# Antibody changes at a TonB surface

The target is the energy transducer TonB from Sphingomonadaceae, possibly just one domain of it. An antibody Fv is modelled against a site formed by helix and loop residues.

Target sequence: MMKARHYYLSAIAALGALGIASPGQAADAAFEAKVVKLVTAFYSYPRSAELRQEEGRARVRIVIAGSGKPVSIELVESTGSQILDREAVRIPTKVGTYPAPPGGSAYTIIVPIRWKIS

Starting design: VH: QVQLQQPGADLVRPGVSVKLSCKASGYTFTDDDMNWVKQRPGQGLEWIGMIDPKKDRVRLSQKFKDKATLTVDKSSSTAYMQLSSPTSEDSAVYYCARMDDKTLLLDYWGQGTLVTVSA VL: DIVLTQSPASLTVSLGQRATISCRASKSLVEDGNNYLEWYQQKPGQPPKLLIYRASILASGIPARFSGSGSRTDFTLTINPVEADDVATYYCQQDIRLPLTFGGGTKLEIK

Modelled complex:
């Protein structure tokens, strides 16, 4: 089951909101699910942030080349904590090489990462 | 020279809430979290919780969430812990201890207040 | 919560001898290569005093006859040689996660 008591990966990009799903939309959803799963595997609560009682939600933009190589990893919504913001970029960086995106071209995904103390 | 000044003793009647004080000096009070630790006579140490004096953010051990209330008065550089509905189980020495923001260590401790809950 | 188990509960040694106190944690205390385990000395009627932090680093003003060792879950405080001033109770404490927790203490006496 889940490892940490107080972390939460909050949102996966919603797909198919307007009805008819195409094969491209299904492939995109499957790819994004794999990316989120890989990112989630490296989730951690930094000790110093926990002891300082820092919480927040980050959004991280990841651009993945057609090869699966990450081209950029960019914080686009800050947690309000320097420590957590640094970890928000570090987590997707630890994945290394991602699955190749559908269609063979660069793919952009935004992944939310949330730190909460209960 | 960091100092945390606590009254030496407080005699308390059962069920009458008591508010313990910890007056800080020798550092900027709002820079470091204040912690509270319980020690029953002849027993070990229990962490009660801590308060961030800048944000008034409290973190309590689960055991003490319905027993202890932590507050600060920034203008007097004083931290407080209130014990609700005291019983004989609350008879103990209560320490305040500063958590240094850089090291995150409990580096300075008050002398402790002996709370005795009379029967 | 992380449980710290100290042994022995009490220890009697002669002046000049070595005292060894064990602390065992219910979970690893390692993050980013650091062991987040402290040792405190408490003399009767006094608050705890920090001796060692991060398992092995001597706090300011503490004599070199105190040392700490161990990693992950198994930690040791060594006092060598034991002096009369060392009569006290010794506690380990973890600060890797909240709530902060302490060991049950080891009472050192000199015969």
């Amino acid at each position: 089951m889940m490892k940490a008591r107080h972390y939460y990966l909050s949102a996966i990009a919603a797909l198919g909101a307007l009805g008819i799903a195409s094969p491209g939309q299904a492939a995109d959803a499957a790819f994004e699910a794999k990316v989120v799963k890989l990112v989630t595997a490296f989730y951690s609560y930094p000790r110093s942030a926990e002891l300082r009682q820092e919480e927040g939600r980050a959004r991280v933009r990841i651009v993945i080349a057609g090869s699966g190589k990450p081209v950029s990893i960019e914080l686009v919504e800050s947690t309000g904590s320097q420590i957590l913001d640094r970890e928000a970029v570090r987590i997707p960086t630890k994945v290394g090489t991602y699955p190749a995106p559908p269609g063979g071209s660069a793919y952009t995904i935004i992944v939310p990462i949330r730190w909460k103390i209960s | 020279q960091v100092q945390l000044q606590q009254p030496g003793a407080d005699l308390v009647r059962p069920g009458v809430s008591v508010k313990l004080s910890c007056k800080a000096s020798g550092y900027t009070f709002t820079d470091d979290d204040m912690n509270w630790v319980k020690q029953r006579p002849g027993q070990g140490l229990e962490w009660i919780g801590m308060i961030d004096p800048k944000k008034d953010r409290v973190r309590l051990s689960q055991k003490f969430k319905d027993k202890a209330t932590l507050t600060v008065d920034k203008s007097s550089s004083t931290a407080y812990m209130q014990l609700s509905s005291p019983t004989s189980e609350d008879s103990a020495v209560y320490y305040c201890a500063r958590m240094d923001d850089k090291t995150l260590l409990l580096d300075y401790w008050g002398q402790g207040t002996l709370v005795t809950v009379s029967a | 919560d992380i449980v710290l188990t100290q042994s022995p509960a009490s220890l009697t040694v002669s002046l000049g001898q070595r005292a060894t106190i064990s602390c065992r944690a219910s979970k690893s205390l390692v993050e980013d290569g650091n062991n987040y385990l402290e040792w405190y000395q408490q003399k009767p009627g006094q608050p705890p005093k920090l001796l060692i932090y991060r398992a092995s680093i001597l706090a300011s003003g503490i004599p070199a006859r105190f040392s700490g060792s161990g990693s992950r879950t198994d930690f040791t405080l060594t006092i060598n040689p034991v002096e009369a001033d060392d009569v006290a109770t010794y506690y380990c404490q973890q600060d890797i996660r909240l709530p902060l927790t302490f060991g049950g203490g080891t009472k050192l006496e000199i015969k």

The site comprises helical Arg47, Ser48, Glu50, Leu51 and Arg52, with loop residues Tyr45, Pro46, Gln53, Glu54, Glu55, Ile117 and Ser118. Numbering is sequential along each chain. Every structure and binding outcome here comes from computation rather than experiment.

## Heavy-chain Arg57Ser

Heavy-chain Arg57, in CDR-H2, rests against target Gln53 and hydrogen-bonds to its backbone. Does serine make a better binder?

Prediction: No, it is about the same, so arginine stays. Serine only grazes Gln53, but a new hydrogen bond from heavy-chain Asp33 to that residue may compensate.

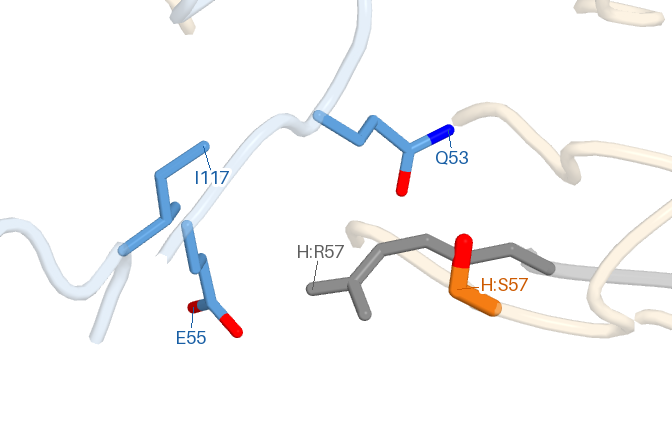
Heavy-chain Arg57Ser, with the old side chain gray, the new one orange, and target Gln53, Glu55 and Ile117 blue. Only one of the repeated predictions is pictured each time, with dashes for its possible hydrogen bonds; a bond that most other predictions lack is treated as absent in the text.

## Light-chain Pro99Gln

Light-chain Pro99, in CDR-L3, has no consistent target contact. Does glutamine weaken or strengthen the grip?

Prediction: It weakens it, and proline stays. The variant cannot be placed reliably; proline may help shape the loop.

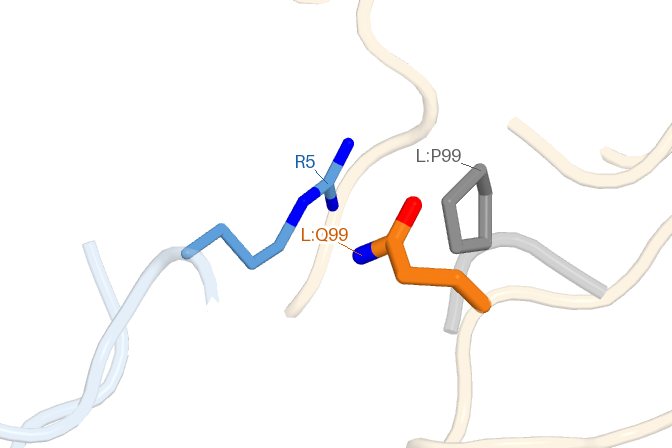
Light-chain Pro99Gln, overlaid on the earlier design's pose, with target Arg5.

## Heavy-chain Leu104His

Heavy-chain Leu104, in CDR-H3, nestles against target Ser48, Leu51 and Arg52. Could histidine boost binding?

Prediction: No, binding likely falls sharply, so leucine remains. No dependable complex emerges. A polar ring probably fits this helical patch less well than leucine does.

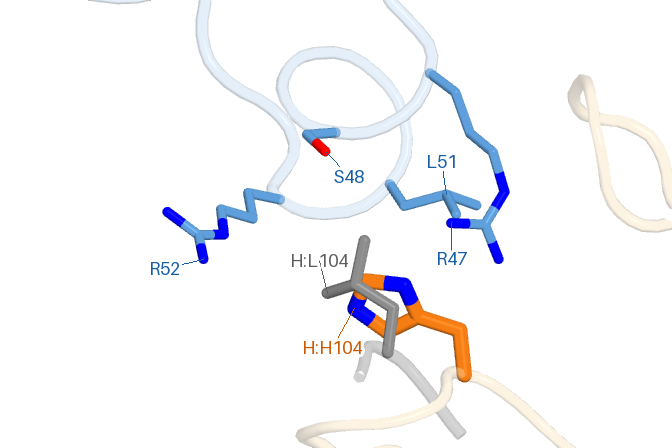
Heavy-chain Leu104His with target Arg47, Ser48, Leu51 and Arg52.

## Heavy-chain Arg57His

Heavy-chain Arg57 still holds the backbone of target Gln53. Is the histidine version better than the best design so far?

Prediction: No, they are on par, and arginine stays. Histidine only brushes target Gln53 and Glu55. Heavy-chain Asp33 again gains a hydrogen bond, perhaps helping offset lost light-chain salt bridges.

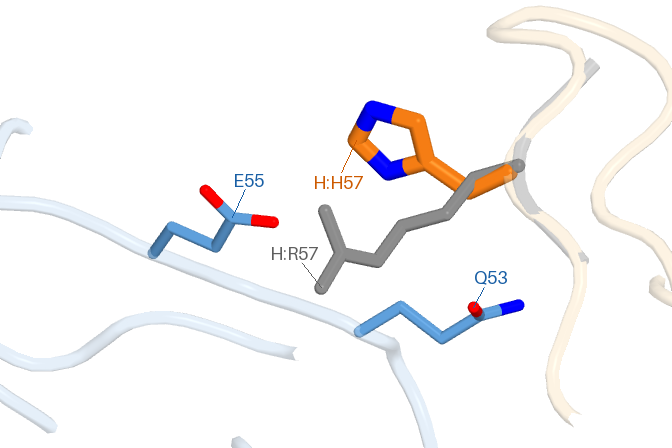
Heavy-chain Arg57His with target Gln53 and Glu55, the old binder overlaid on the new pose.

## Heavy-chain Arg59Thr

Heavy-chain Arg59, in CDR-H2, lies against target Ile117. With threonine, is binding increased, decreased or unchanged?

Prediction: Increased, and the change is carried forward. Threonine touches and hydrogen-bonds to target Gln53, while heavy-chain Met50 loses its contact there. A short polar side chain seems to suit this glutamine.

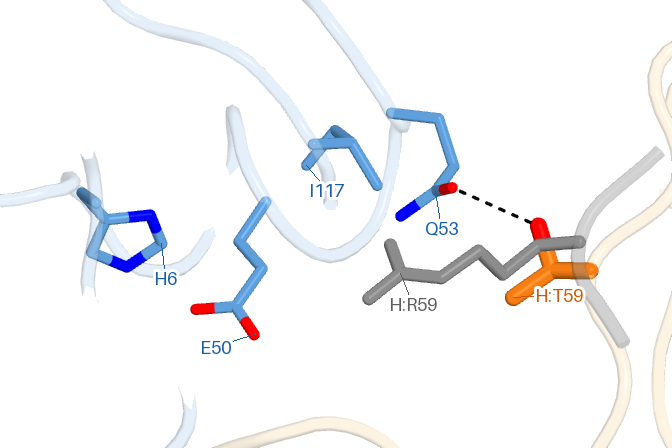
Heavy-chain Arg59Thr with target His6, Glu50, Gln53 and Ile117.

## Light-chain Arg97Gln

Light-chain Arg97, in CDR-L3, forms a salt bridge with target Glu50, hydrogen-bonds to the Tyr45 backbone and leans on Arg47, though it lies near positively charged Lys3. Should the glutamine variant keep, gain or lose binding?

Prediction: It likely loses a great deal, so arginine stays. No convincing pose is found. Shorter, neutral glutamine cannot form the salt bridge, a plausible cause.

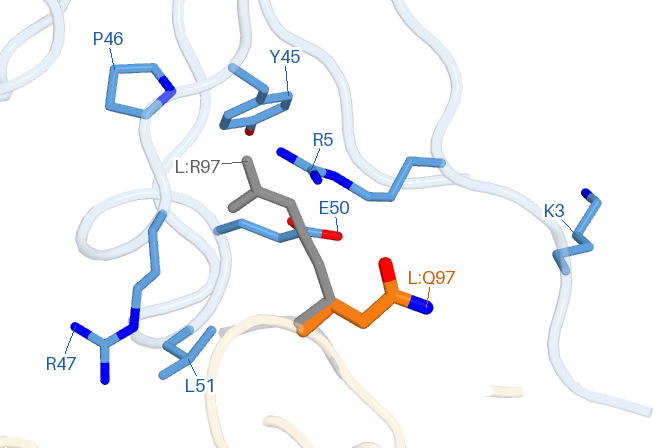
Light-chain Arg97Gln with target residues including Lys3, Tyr45, Arg47 and Glu50.

## Light-chain Ile96Glu

Light-chain Ile96, in CDR-L3, only skims target Arg47 and Leu51. Does glutamate make a better binder?

Prediction: No, a far worse one, with no reliable placement, so isoleucine stays. Its faint contacts do not explain the loss; added charge may disturb the loop.

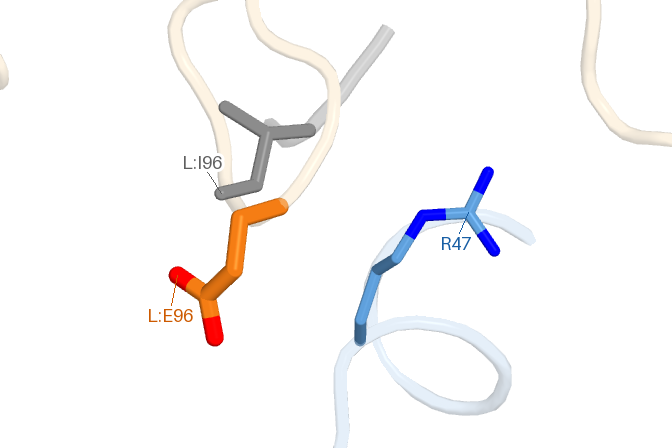
Light-chain Ile96Glu with target Arg47.

## Light-chain Arg97Glu

Light-chain Arg97 pairs with target Glu50 and also contacts Tyr45 and Arg47. Does reversing its charge weaken or strengthen the grip?

Prediction: It weakens it greatly, and arginine remains. The pose is uncertain, but glutamate would probably repel Glu50, and any attraction to target Lys3 appears insufficient.

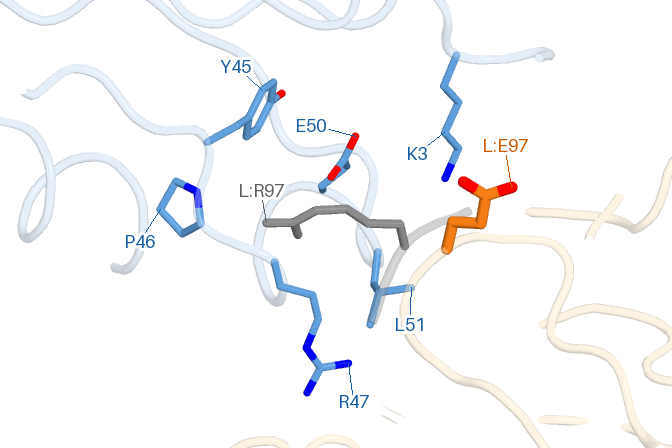
Light-chain Arg97Glu with target residues including Lys3, Tyr45 and Glu50.

## Heavy-chain Arg57Leu

Heavy-chain Arg57 meets target Gln53 through packing and a hydrogen bond. Could leucine boost binding?

Prediction: No, binding likely stays level, and arginine is retained. Leucine sits against Gln53 and hydrogen-bonds through its own backbone. Heavy-chain Asp33, Met50 and Thr59 gain contacts there too, suggesting Gln53 can be held without arginine.

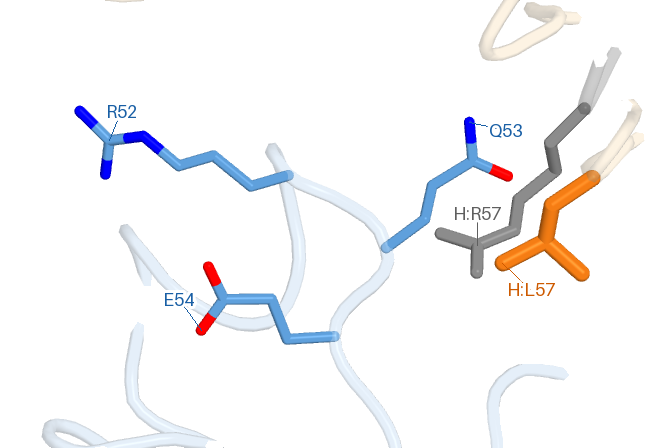
Heavy-chain Arg57Leu with target Arg52, Gln53 and Glu54.

## Light-chain Ile96Thr

Light-chain Ile96 makes glancing contact with target Arg47 and Leu51. Does the threonine version outdo the best design so far?

Prediction: No, it is a poorer binder and is dropped. The glancing contacts persist, but light-chain Glu31 loses its hydrogen bond to target Arg47, and light-chain Asp32 its salt bridge to target Arg90. A nonpolar residue here may support neighbouring CDR-L1.

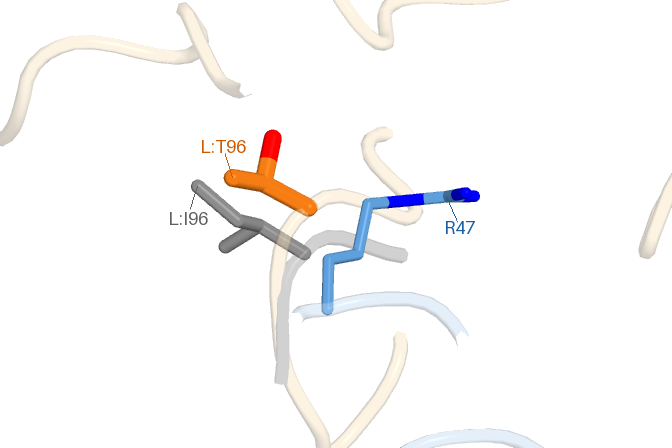
Light-chain Ile96Thr with target Arg47.

## Heavy-chain Arg57Lys

Heavy-chain Arg57 lies along target Gln53 and hydrogen-bonds to its backbone. With lysine, is binding increased, decreased or unchanged?

Prediction: Increased, so lysine is carried forward alongside Thr59. It stays against Gln53 and adds a salt bridge to target Glu55. Surrounding contacts shift much as with leucine, including loss of the bridge to target Arg90. The Glu55 pairing, absent with arginine, serine, histidine and leucine, is therefore the likeliest cause.

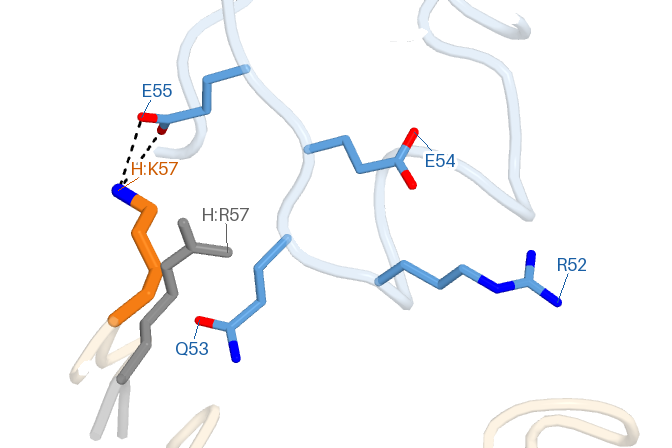
Heavy-chain Arg57Lys with target Arg52, Gln53, Glu54 and Glu55.

## Light-chain Asp95Trp

Light-chain Asp95, in CDR-L3, holds target Arg47 by a salt bridge and a backbone hydrogen bond. Should the tryptophan variant keep, gain or lose binding?

Prediction: It likely loses heavily, so aspartate stays. The model settles on no clear arrangement. Tryptophan removes the complementary charge and probably crowds Arg47.

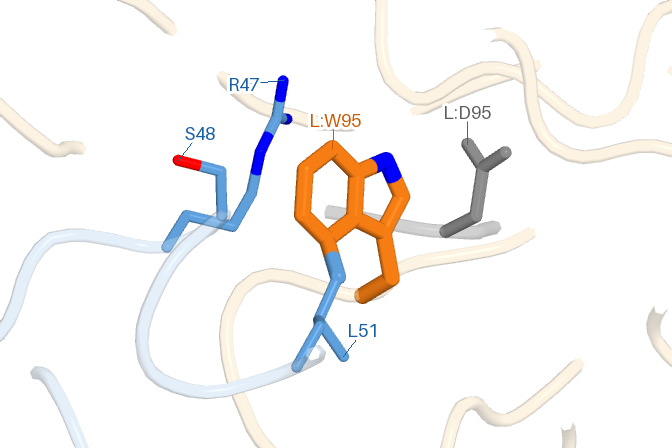
Light-chain Asp95Trp with target Arg47, Ser48 and Leu51.

## Light-chain Ile96Val

Light-chain Ile96 now lightly touches target Arg47, Glu50 and Leu51. Does valine make a better binder?

Prediction: No, it is much the same, and isoleucine stays. The contacts are preserved. Valine resembles threonine in shape, so this position seems to depend on nonpolar character more than exact size.

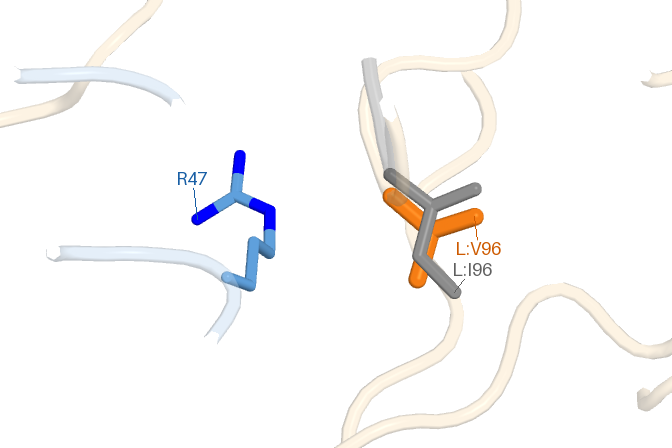
Light-chain Ile96Val with target Arg47.

## Light-chain Leu98Ala

Light-chain Leu98, in CDR-L3, presses against target Glu50 and Leu51, and its backbone hydrogen-bonds to Glu50. Does alanine weaken or strengthen the grip?

Prediction: It weakens it severely, so leucine remains. No trustworthy pose results. A methyl group is probably too small to cover Leu51.

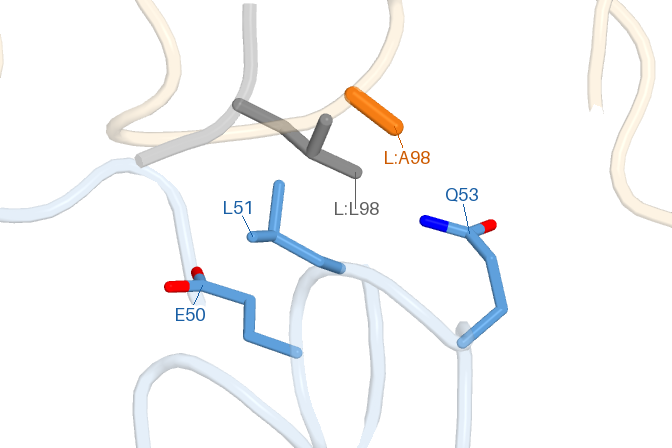
Light-chain Leu98Ala with target Glu50, Leu51 and Gln53.

## Heavy-chain Asp33Gln

Heavy-chain Asp33, in CDR-H1, hydrogen-bonds to target Gln53. Could glutamine boost binding?

Prediction: Yes, it likely does, and the change is kept. Glutamine still hydrogen-bonds to Gln53, adds a bond to the target's Leu51 backbone and rests against Arg52. Its longer reach and an amide that can donate hydrogen bonds plausibly explain the gain.

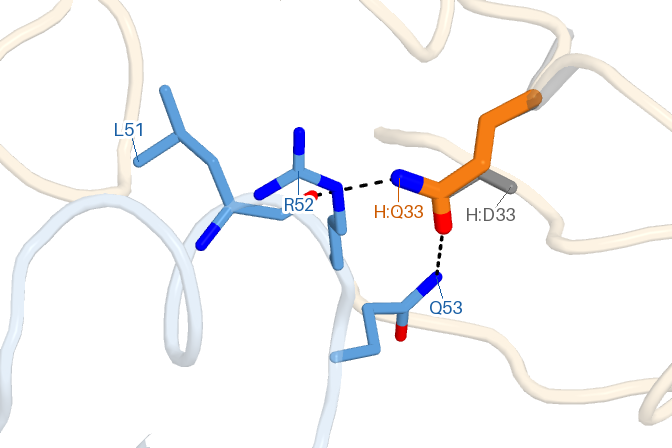
Heavy-chain Asp33Gln with target Leu51, Arg52 and Gln53.

## What this target wants

The best design overall combines heavy-chain Asp33Gln, Arg57Lys and Arg59Thr. It is predicted to bind far better than the starting design, with a confidently modelled interface.

Final design: VH: QVQLQQPGADLVRPGVSVKLSCKASGYTFTDDQMNWVKQRPGQGLEWIGMIDPKKDKVTLSQKFKDKATLTVDKSSSTAYMQLSSPTSEDSAVYYCARMDDKTLLLDYWGQGTLVTVSA VL: DIVLTQSPASLTVSLGQRATISCRASKSLVEDGNNYLEWYQQKPGQPPKLLIYRASILASGIPARFSGSGSRTDFTLTINPVEADDVATYYCQQDIRLPLTFGGGTKLEIK

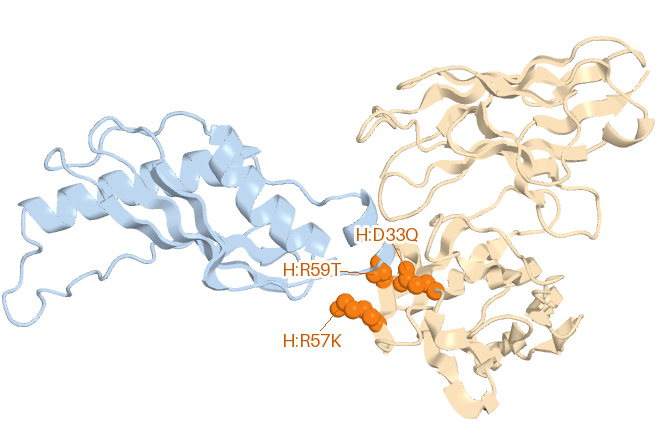
The final complex, with the target pale blue, the binder pale orange and the changed side chains as orange spheres.

In the light chain, the predictions favor complementary charges: acidic Asp95 for target Arg47, and basic Arg97 for target Glu50. Light-chain Glu31 and Tyr36 also flank Arg47. Leucines at light-chain 98 and heavy-chain 104 cover target Leu51, while isoleucine or valine at light-chain 96 and proline at 99 appear to give indirect support.

In the heavy chain, the predictions favor neutral hydrogen-bonding side chains around target Gln53, namely glutamine at 33 and threonine at 59. Position 57 tolerates variety but does best with lysine reaching target Glu55. The changes to avoid, by these predictions, are removing the CDR-L3 charges or its proline, shrinking light-chain Leu98, and placing polar side chains at light-chain 96 or heavy-chain 104.